# Mutating a minibinder against a Clostridia DUF protein

The target is a DUF (domain of unknown function) protein from Clostridia, annotated from an E. rectale gene description.

Target sequence: MKKEDLLRAGCMVPDTLQEAMRSGRQEMAEGDEEALETYVCRLLEENGRENTYFDFYFGTLSREEQSRAETVLSLEQVRFLHEYGLPDNREDVYFSFEESLFAIALRLSVTQMLFSTFYFPMLRKTVWSSYEGKFIVFSYE

Starting binder sequence: MTEEAKIEIDKKKYKAIKKQFPHVNNALDAYRLARMIEVLLWEINQHRENKKAQKLYAKADKLFEKIDARYKRLLAEKAAQ

The predicted pose of the binder on its target:
């Protein structure tokens, strides 16, 4: 999927931090890996799985970079990524919810290996994963 | 914690990122560093009325521009292979 597809779905998809800060209220979700995974999964259930989107830049990485990111994944998750056939261009980095890929993106985010943005348009929220157990949550109108 | 103490922590984070940047030679590390500096900019902006924070924000924003430019260059070089 492309950025335009997410915009049509009602997602707030900022290109820059300044754009994101103009879009609404900001707050921080803070916790360990499990707490942050639980928090995002709660938003997923509240927003509805079929209305949830995320970005995932893994396909744009070299094999060496992918191997580094895979060090925090289970063997099953690594196998799934290899079979999925992710796009290798930076325009096709947006995805609708799929359980296996979403779980991988979330795992990479909470382990600080590769950060994803999570889009919850029914809740009017966009979540930027980040360092130090801190995710930035943008609420918009 | 005082506002002044929070800004000093942000300054230390800025210096650490600036020290790492010359050694970034791949897209993954550039992407991760760009996210780190973006979140730092958000943290500094919480103190935007403070003149020290304003000066730090300007420095961090310039560093972000350099990191982002390197990230885009590294992606373009990979795509040309």
């Amino acid at each position: 999927m492309k950025k335009e597809d997410l915009l049509r779905a009602g997602c707030m998809v900022p290109d820059t931090l300044q754009e994101a800060m103009r879009s609404g209220r900001q707050e921080m979700a803070e916790g360990d890996e499990e707490a942050l995974e639980t928090y995002v999964c709660r938003l997923l259930e509240e927003n509805g799985r079929e209305n949830t989107y995320f970005d995932f830049y893994f396909g744009t990485l070299s094999r060496e970079e992918q191997s580094r990111a895979e060090t925090v994944l289970s063997l099953e998750q690594v196998r799934f990524l290899h079979e999925y056939g992710l796009p290798d261009n930076r325009e096709d980095v947006y995805f609708s919810f799929e359980e296996s890929l979403f779980a991988i993106a979330l795992r990479l985010s909470v382990t600080q290996m590769l950060f994803s943005t999570f889009y919850f348009p029914m809740l009017r929220k966009t979540v930027w994963s980040s360092y130090e157990g801190k995710f930035i949550v943008f609420s918009y109108e | 914690m005082t506002e002044e103490a929070k800004i000093e922590i942000d300054k230390k984070k800025y210096k650490a990122i600036k020290k790492q940047f010359p050694h970034v030679n791949n897209a993954l590390d550039a992407y991760r560093l760009a996210r780190m500096i973006e979140v730092l900019l958000w943290e500094i902006n919480q103190h935007r009325e403070n003149k020290k924070a304003q000066k730090l924000y300007a420095k961090a924003d310039k560093l972000f521009e350099k990191i982002d430019a390197r990230y885009k260059r590294l992606l373009a070089e990979k795509a040309a292979q």

All structures here are computer models, and all effects on binding are predicted rather than measured.

## Mutant 1: A27L

Ala27, in the binder's second helix, hydrogen-bonds through its backbone to target Glu65. The way I read the prediction, A27L is a gain for binding, and it becomes the working design.

Leucine keeps that bond. Binder Leu28 gains contact with target Leu114, while binder Lys78 loses contact with target Leu61. The new side chain finds no partner of its own, so the benefit may come from how the helix settles.

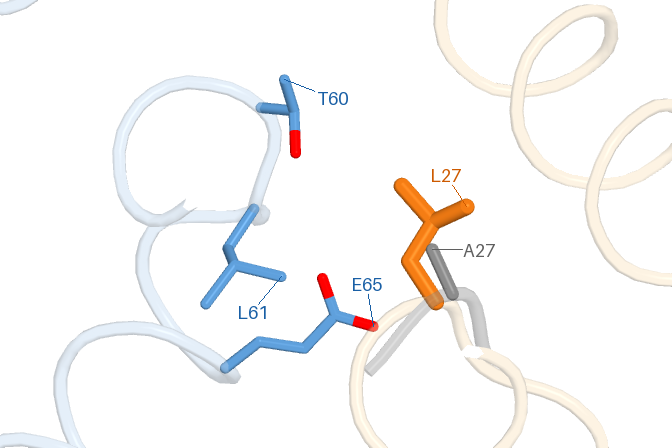
A27L with target Thr60, Leu61 and Glu65, showing the old side chain in gray, the new one in orange and target residues in blue. Here and below, any dashes link polar atoms that lie close in one sampled model; the text counts only contacts that most of the models share.

## Mutant 2: R32K

Binder Arg32, in helix 2, hydrogen-bonds to the backbone of target Gln112, rests against Met113 and lies near the similarly charged Arg68. The predicted effect of R32K is greatly reduced engagement relative to the working design.

Lysine keeps the charge and the Gln112 bond but loses the Met113 contact. Arginine's reach and flat guanidinium group probably supply something that charge alone cannot.

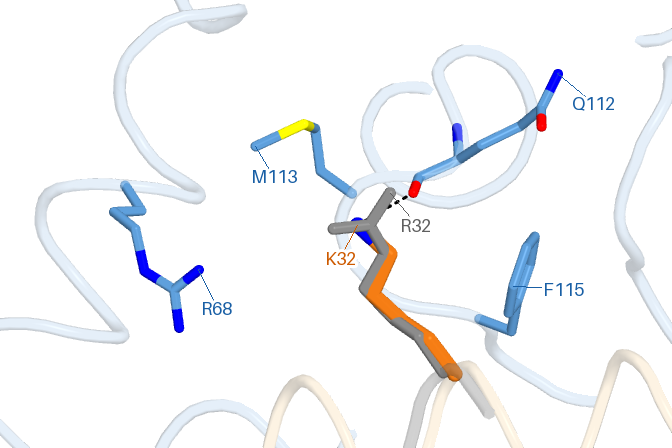
R32K beside target Arg68, Gln112, Met113 and Phe115.

## Mutant 3: L28I

Binder Leu28, in helix 2, nestles among target Leu61, Glu65, Arg68 and Leu114, with a backbone hydrogen bond to Glu65. The computed outcome of L28I is a severely destabilized complex, so leucine stays.

The mutant cannot be placed reliably on the target, leaving no contacts to interpret. Isoleucine branches closer to the backbone than leucine, and that shape may fit poorly here.

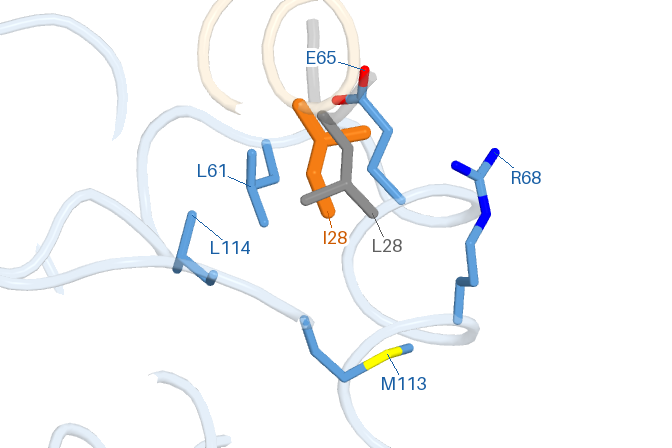
L28I among target Leu61, Glu65, Arg68, Met113 and Leu114.

## Mutant 4: R32V

Valine replaces the binder arginine that reaches target Gln112 and Met113. For R32V, the model reports badly impaired binding, and the mutation is dropped.

Valine only grazes target Met113 and Phe115, and binder Leu28 loses contact with target Arg68. A short hydrocarbon cannot make the Gln112 hydrogen bond, and these losses apparently outweigh any relief from charge repulsion.

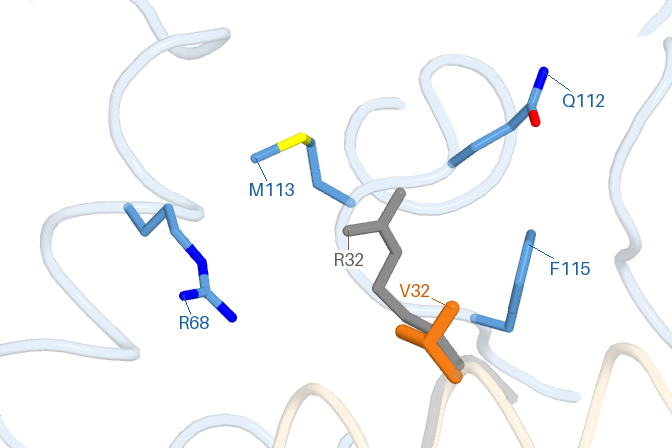
R32V with target Arg68, Gln112, Met113 and Phe115.

## Mutant 5: V39N

Binder Val39, further along helix 2, lies against target Ser130 and Ile136. As I see it, V39N is a predicted gain, and it joins A27L in the working design.

Asparagine trades that packing for a hydrogen bond to Ser130, suggesting that a polar partner suits this spot. Other gains may help: binder Arg32 bonds to the backbone of target Met113, and binder Arg35 and Glu38 now touch target Tyr131 and Leu17, respectively.

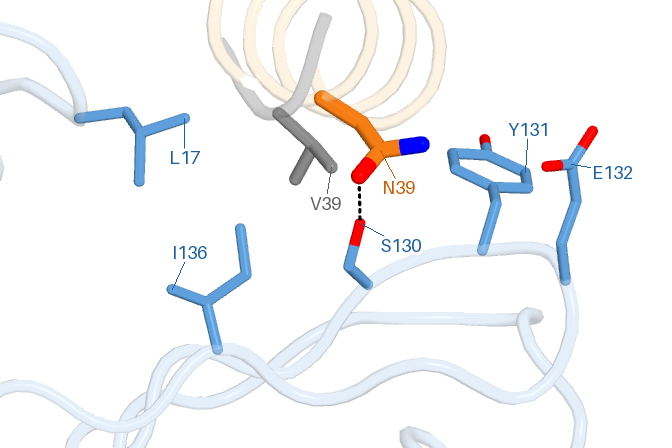
V39N near target Leu17, Ser130, Tyr131, Glu132 and Ile136.

## Mutant 6: D29L

Binder Asp29, in helix 2, forms a salt bridge with target Arg68. With D29L, modelled engagement falls far below that of the working design.

Leucine makes no lasting contact with the target, and binder Phe64 loses its contact with target Thr16. The likeliest cause is the broken salt bridge, since a hydrocarbon offers nothing to balance Arg68's charge.

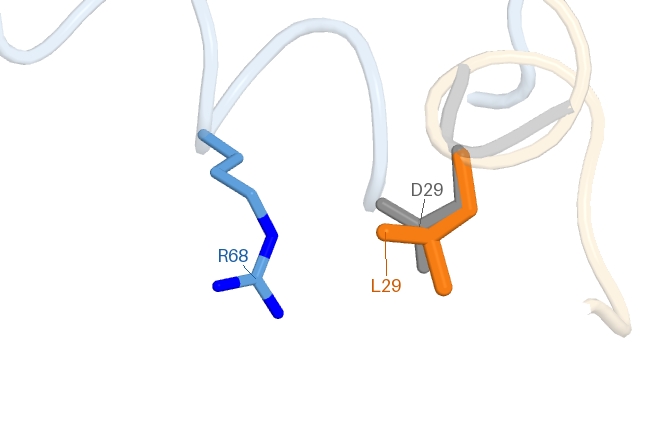
D29L opposite target Arg68.

## Mutant 7: R35W

Binder Arg35, midway along helix 2, lies against target Phe115, Trp128 and Tyr131 and hydrogen-bonds to the backbone and side chain of Ser129. The predicted outcome of R35W is a much less stable complex, so arginine stays.

Tryptophan keeps the aromatic neighbours and the backbone bond but loses the side-chain bond. In helix 3, binder Asp61 and Phe64 lose their respective contacts with target Gln18 and Thr16, hinting that the bulky ring displaces the binder.

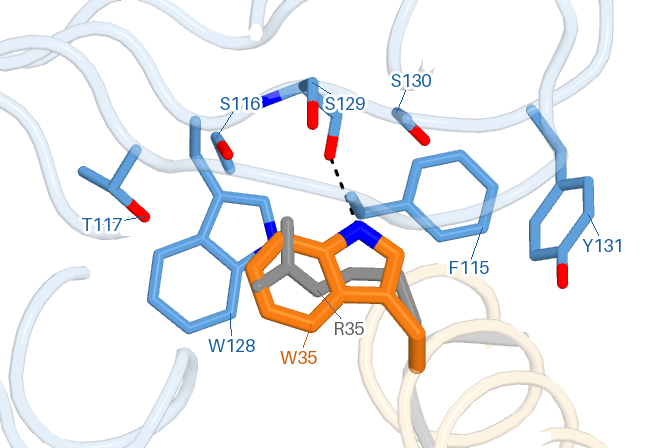
R35W amid target Phe115, Trp128, Ser129 and Tyr131.

## Mutant 8: L27I+Y31F

Binder Leu27 has a backbone bond to target Glu65. One helical turn on, binder Tyr31 contacts target Tyr57, Leu114 and Phe115 and hydrogen-bonds to the Phe115 backbone. For L27I+Y31F, the model predicts improved binding, and both mutations enter the working design alongside V39N.

Ile27 keeps the backbone bond and adds contact with target Leu61, while Phe31 retains the ring contacts without the hydrogen bond. Binder Arg35 gains bonds to target Thr117 and the Ser116 backbone, though binder Leu28 loses its bond to Glu65. Better hydrophobic fit is plausible, but neither mutation can be credited alone.

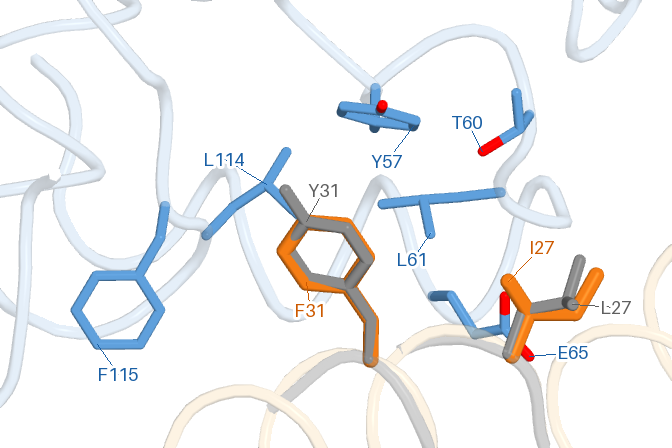
L27I+Y31F with target Tyr57, Leu61, Glu65, Leu114 and Phe115.

## Mutant 9: N26V+K78H

Binder Asn26, in the loop before helix 2, touches target Glu65. Binder Lys78, in helix 3, contacts target Thr60 and Leu61 and bonds to the Thr60 backbone. To my eye, N26V+K78H is a large predicted loss, and neither mutation is kept.

No dependable bound arrangement emerges, so contacts cannot explain the loss, and this pair alone cannot say which mutation is responsible.

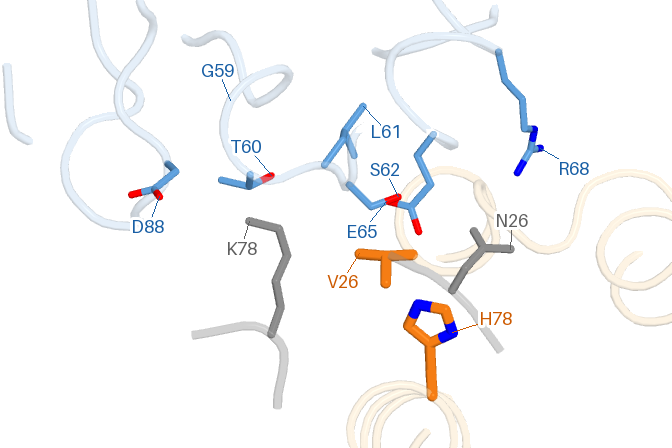
N26V+K78H laid onto the earlier design's pose, near target Thr60, Leu61, Ser62 and Glu65.

## Mutant 10: A76Y

Binder Ala76, in helix 3, has no consistent contact with the target. The computed outcome of A76Y is essentially unchanged stability, and the working design keeps alanine.

Tyrosine finds no regular partner either, so its extra surface presumably goes unused.

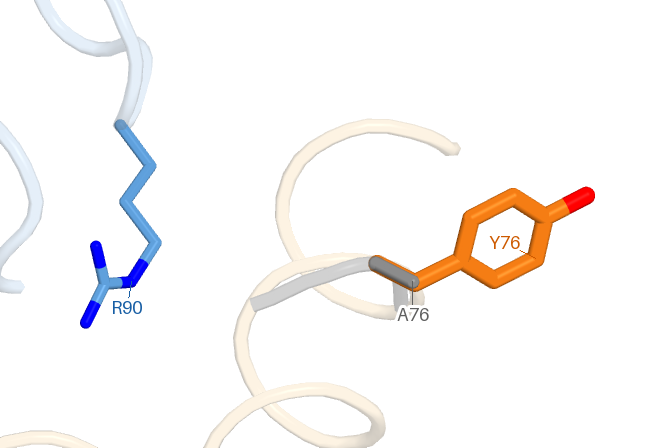
A76Y with target Arg90.

## Mutant 11: R35H

Binder Arg35 now hydrogen-bonds to target Ser116, Thr117 and Ser129 while lying against Phe115, Trp128 and Tyr131. For R35H, the model reports roughly unaltered binding, and the mutation is not carried forward.

Histidine keeps the aromatic contacts and the Ser129 backbone bond, and bonds to Trp128 in place of the others. A full positive charge therefore seems dispensable, and tryptophan's problem was more likely its size.

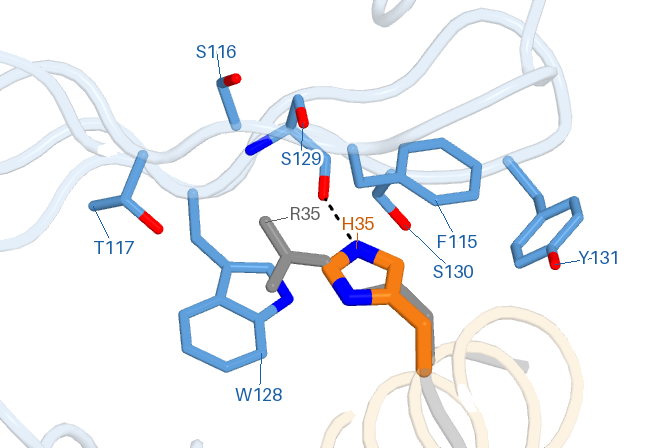
R35H among target Phe115, Ser116, Thr117, Trp128, Ser129 and Tyr131.

## Mutant 12: R32I+W42S

Binder Arg32 bonds to the backbones of target Gln112 and Met113 and, through its own backbone, to Tyr131. Binder Trp42, late in helix 2, covers target Leu17, Met21, Met28 and Ile136 and bonds to Gln26. The predicted effect of R32I+W42S is reduced engagement, so the working design stands.

Ile32 only brushes the target, and Ser42 keeps the Gln26 bond but abandons the hydrophobic patch. Binder Arg35 also loses a bond to target Ser129 and its contact with Tyr131. Either mutation could account for the decline.

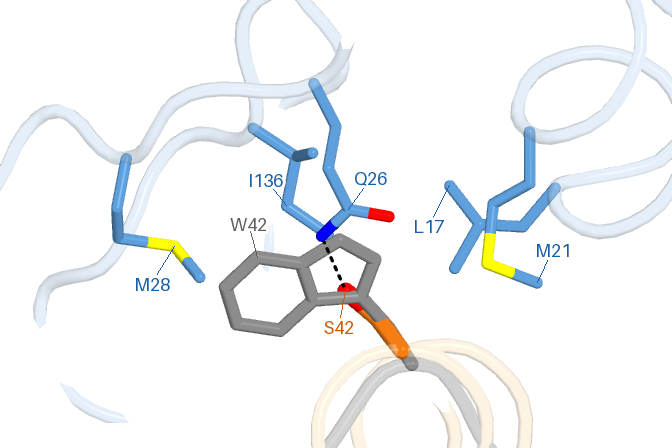
W42S facing target Leu17, Met21, Gln26, Met28 and Ile136.

## Mutant 13: E43L

Binder Glu43, in helix 2, sits near another negative charge, target Glu132. The way I see it, E43L is a non-event for predicted binding, and glutamate stays.

Leucine removes the like-charge pairing but hardly reaches Glu132, and binder Lys78 no longer rests against target Thr60. The repulsion may have cost little, perhaps because water screens it.

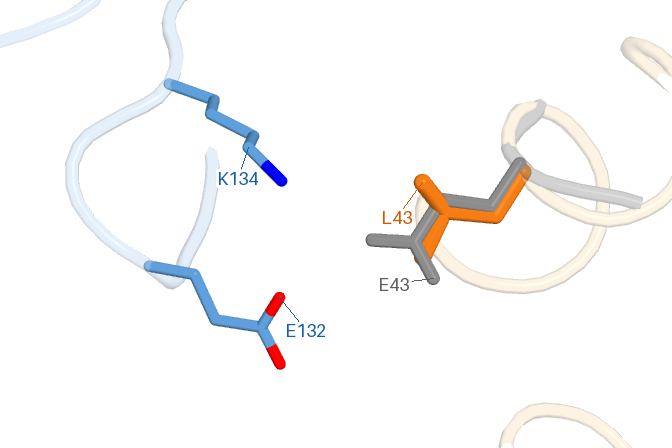
E43L beside target Glu132 and Lys134.

## Mutant 14: M36K

Binder Met36, in helix 2, leans on target Tyr131. With M36K, modelled engagement is comparable to that of the working design, which keeps methionine.

Lysine also lies against Tyr131, although binder Lys78 loses its packing with target Thr60. The hydrocarbon stretch of the new side chain probably stands in for methionine.

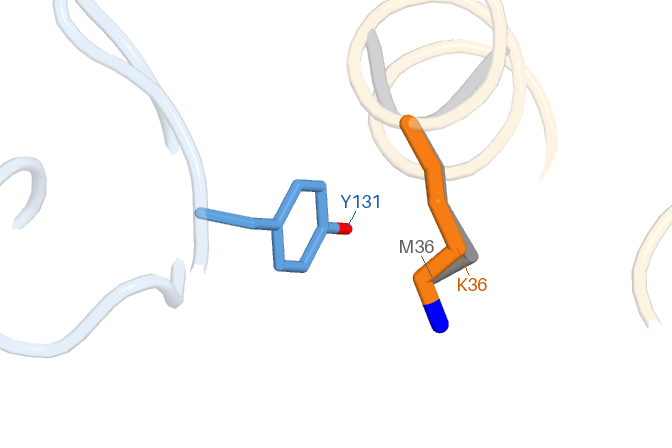
M36K next to target Tyr131.

## Mutant 15: N26V

Binder Asn26, the loop residue touching target Glu65, now changes while Lys78 stays. The predicted outcome of N26V is a strongly destabilized complex, and it is dropped.

Again the binder has no reliable placement. N26V is thus enough to explain the loss in mutant 9, though K78H remains untested alone. Asparagine often caps the start of a helix, which valine's side chain cannot do, but that explanation is conjecture here.

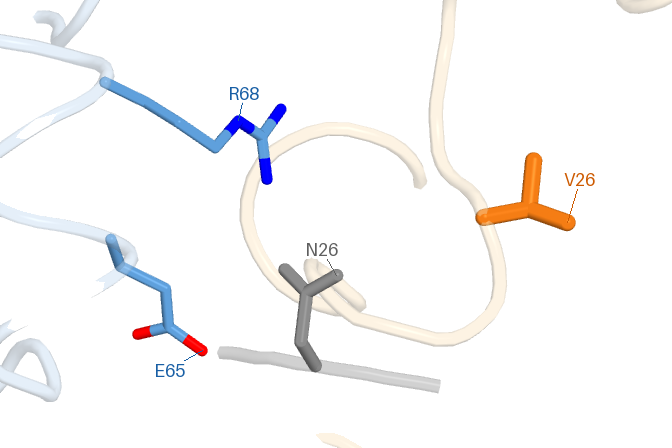
N26V laid onto the earlier design's pose, near target Glu65 and Arg68.

## Mutant 16: W42F

Binder Trp42 spans target Leu17, Met21, Met28 and Ile136 and hydrogen-bonds to Gln26. For W42F, the model predicts about the same binding, so tryptophan stays.

Phenylalanine covers the same patch and touches Gln26 without bonding to it. This suggests that hydrophobic coverage matters more here than the hydrogen bond.

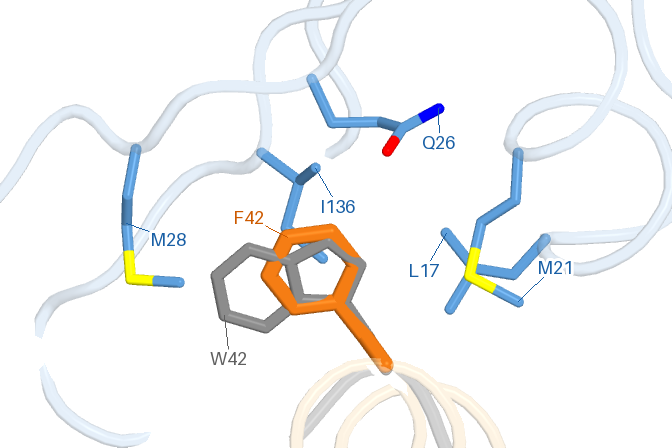
W42F against target Leu17, Met21, Gln26, Met28 and Ile136.

## The final design and what the target favors

The best design is mutant 8, which differs from the start by A27I+Y31F+V39N. It is predicted to bind far better than the starting design, and its interface is modelled with confidence.

Final binder sequence: MTEEAKIEIDKKKYKAIKKQFPHVNNILDAFRLARMIENLLWEINQHRENKKAQKLYAKADKLFEKIDARYKRLLAEKAAQ

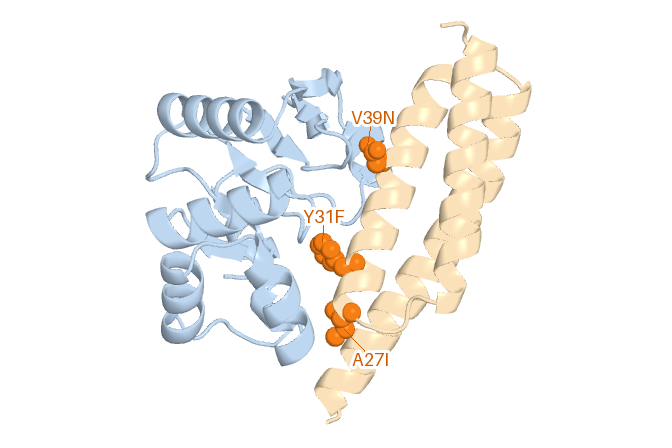
The whole final complex, with the target in pale blue, the binder in pale orange and side chains that differ from the start as orange spheres.

The predictions favor an interface carried by binder helix 2. At its beginning, they favor Asn26 in the preceding loop, a larger aliphatic residue at 27 near target Leu61, leucine at 28, and aspartate at 29 to pair with target Arg68. Binder position 31 suits an aromatic ring against target Tyr57, Leu114 and Phe115, and position 32 suits arginine, which reaches the target backbone at Gln112 and Met113.

Further along, they favor arginine or histidine at binder position 35 among the target's aromatic rings, asparagine at 39 to bond with target Ser130, and tryptophan or phenylalanine at 42 over the hydrophobic patch around target Met21. Binder positions 36, 43 and 76 tolerate the substitutions tried but gain nothing from them.

The predictions argue against valine at binder position 26, isoleucine at 28, removing the charge at 29, shortening the side chain at 32, and tryptophan at 35. Even conservative swaps at 28 and 32 are predicted to be costly, so exact shape appears to matter there as well as chemical class.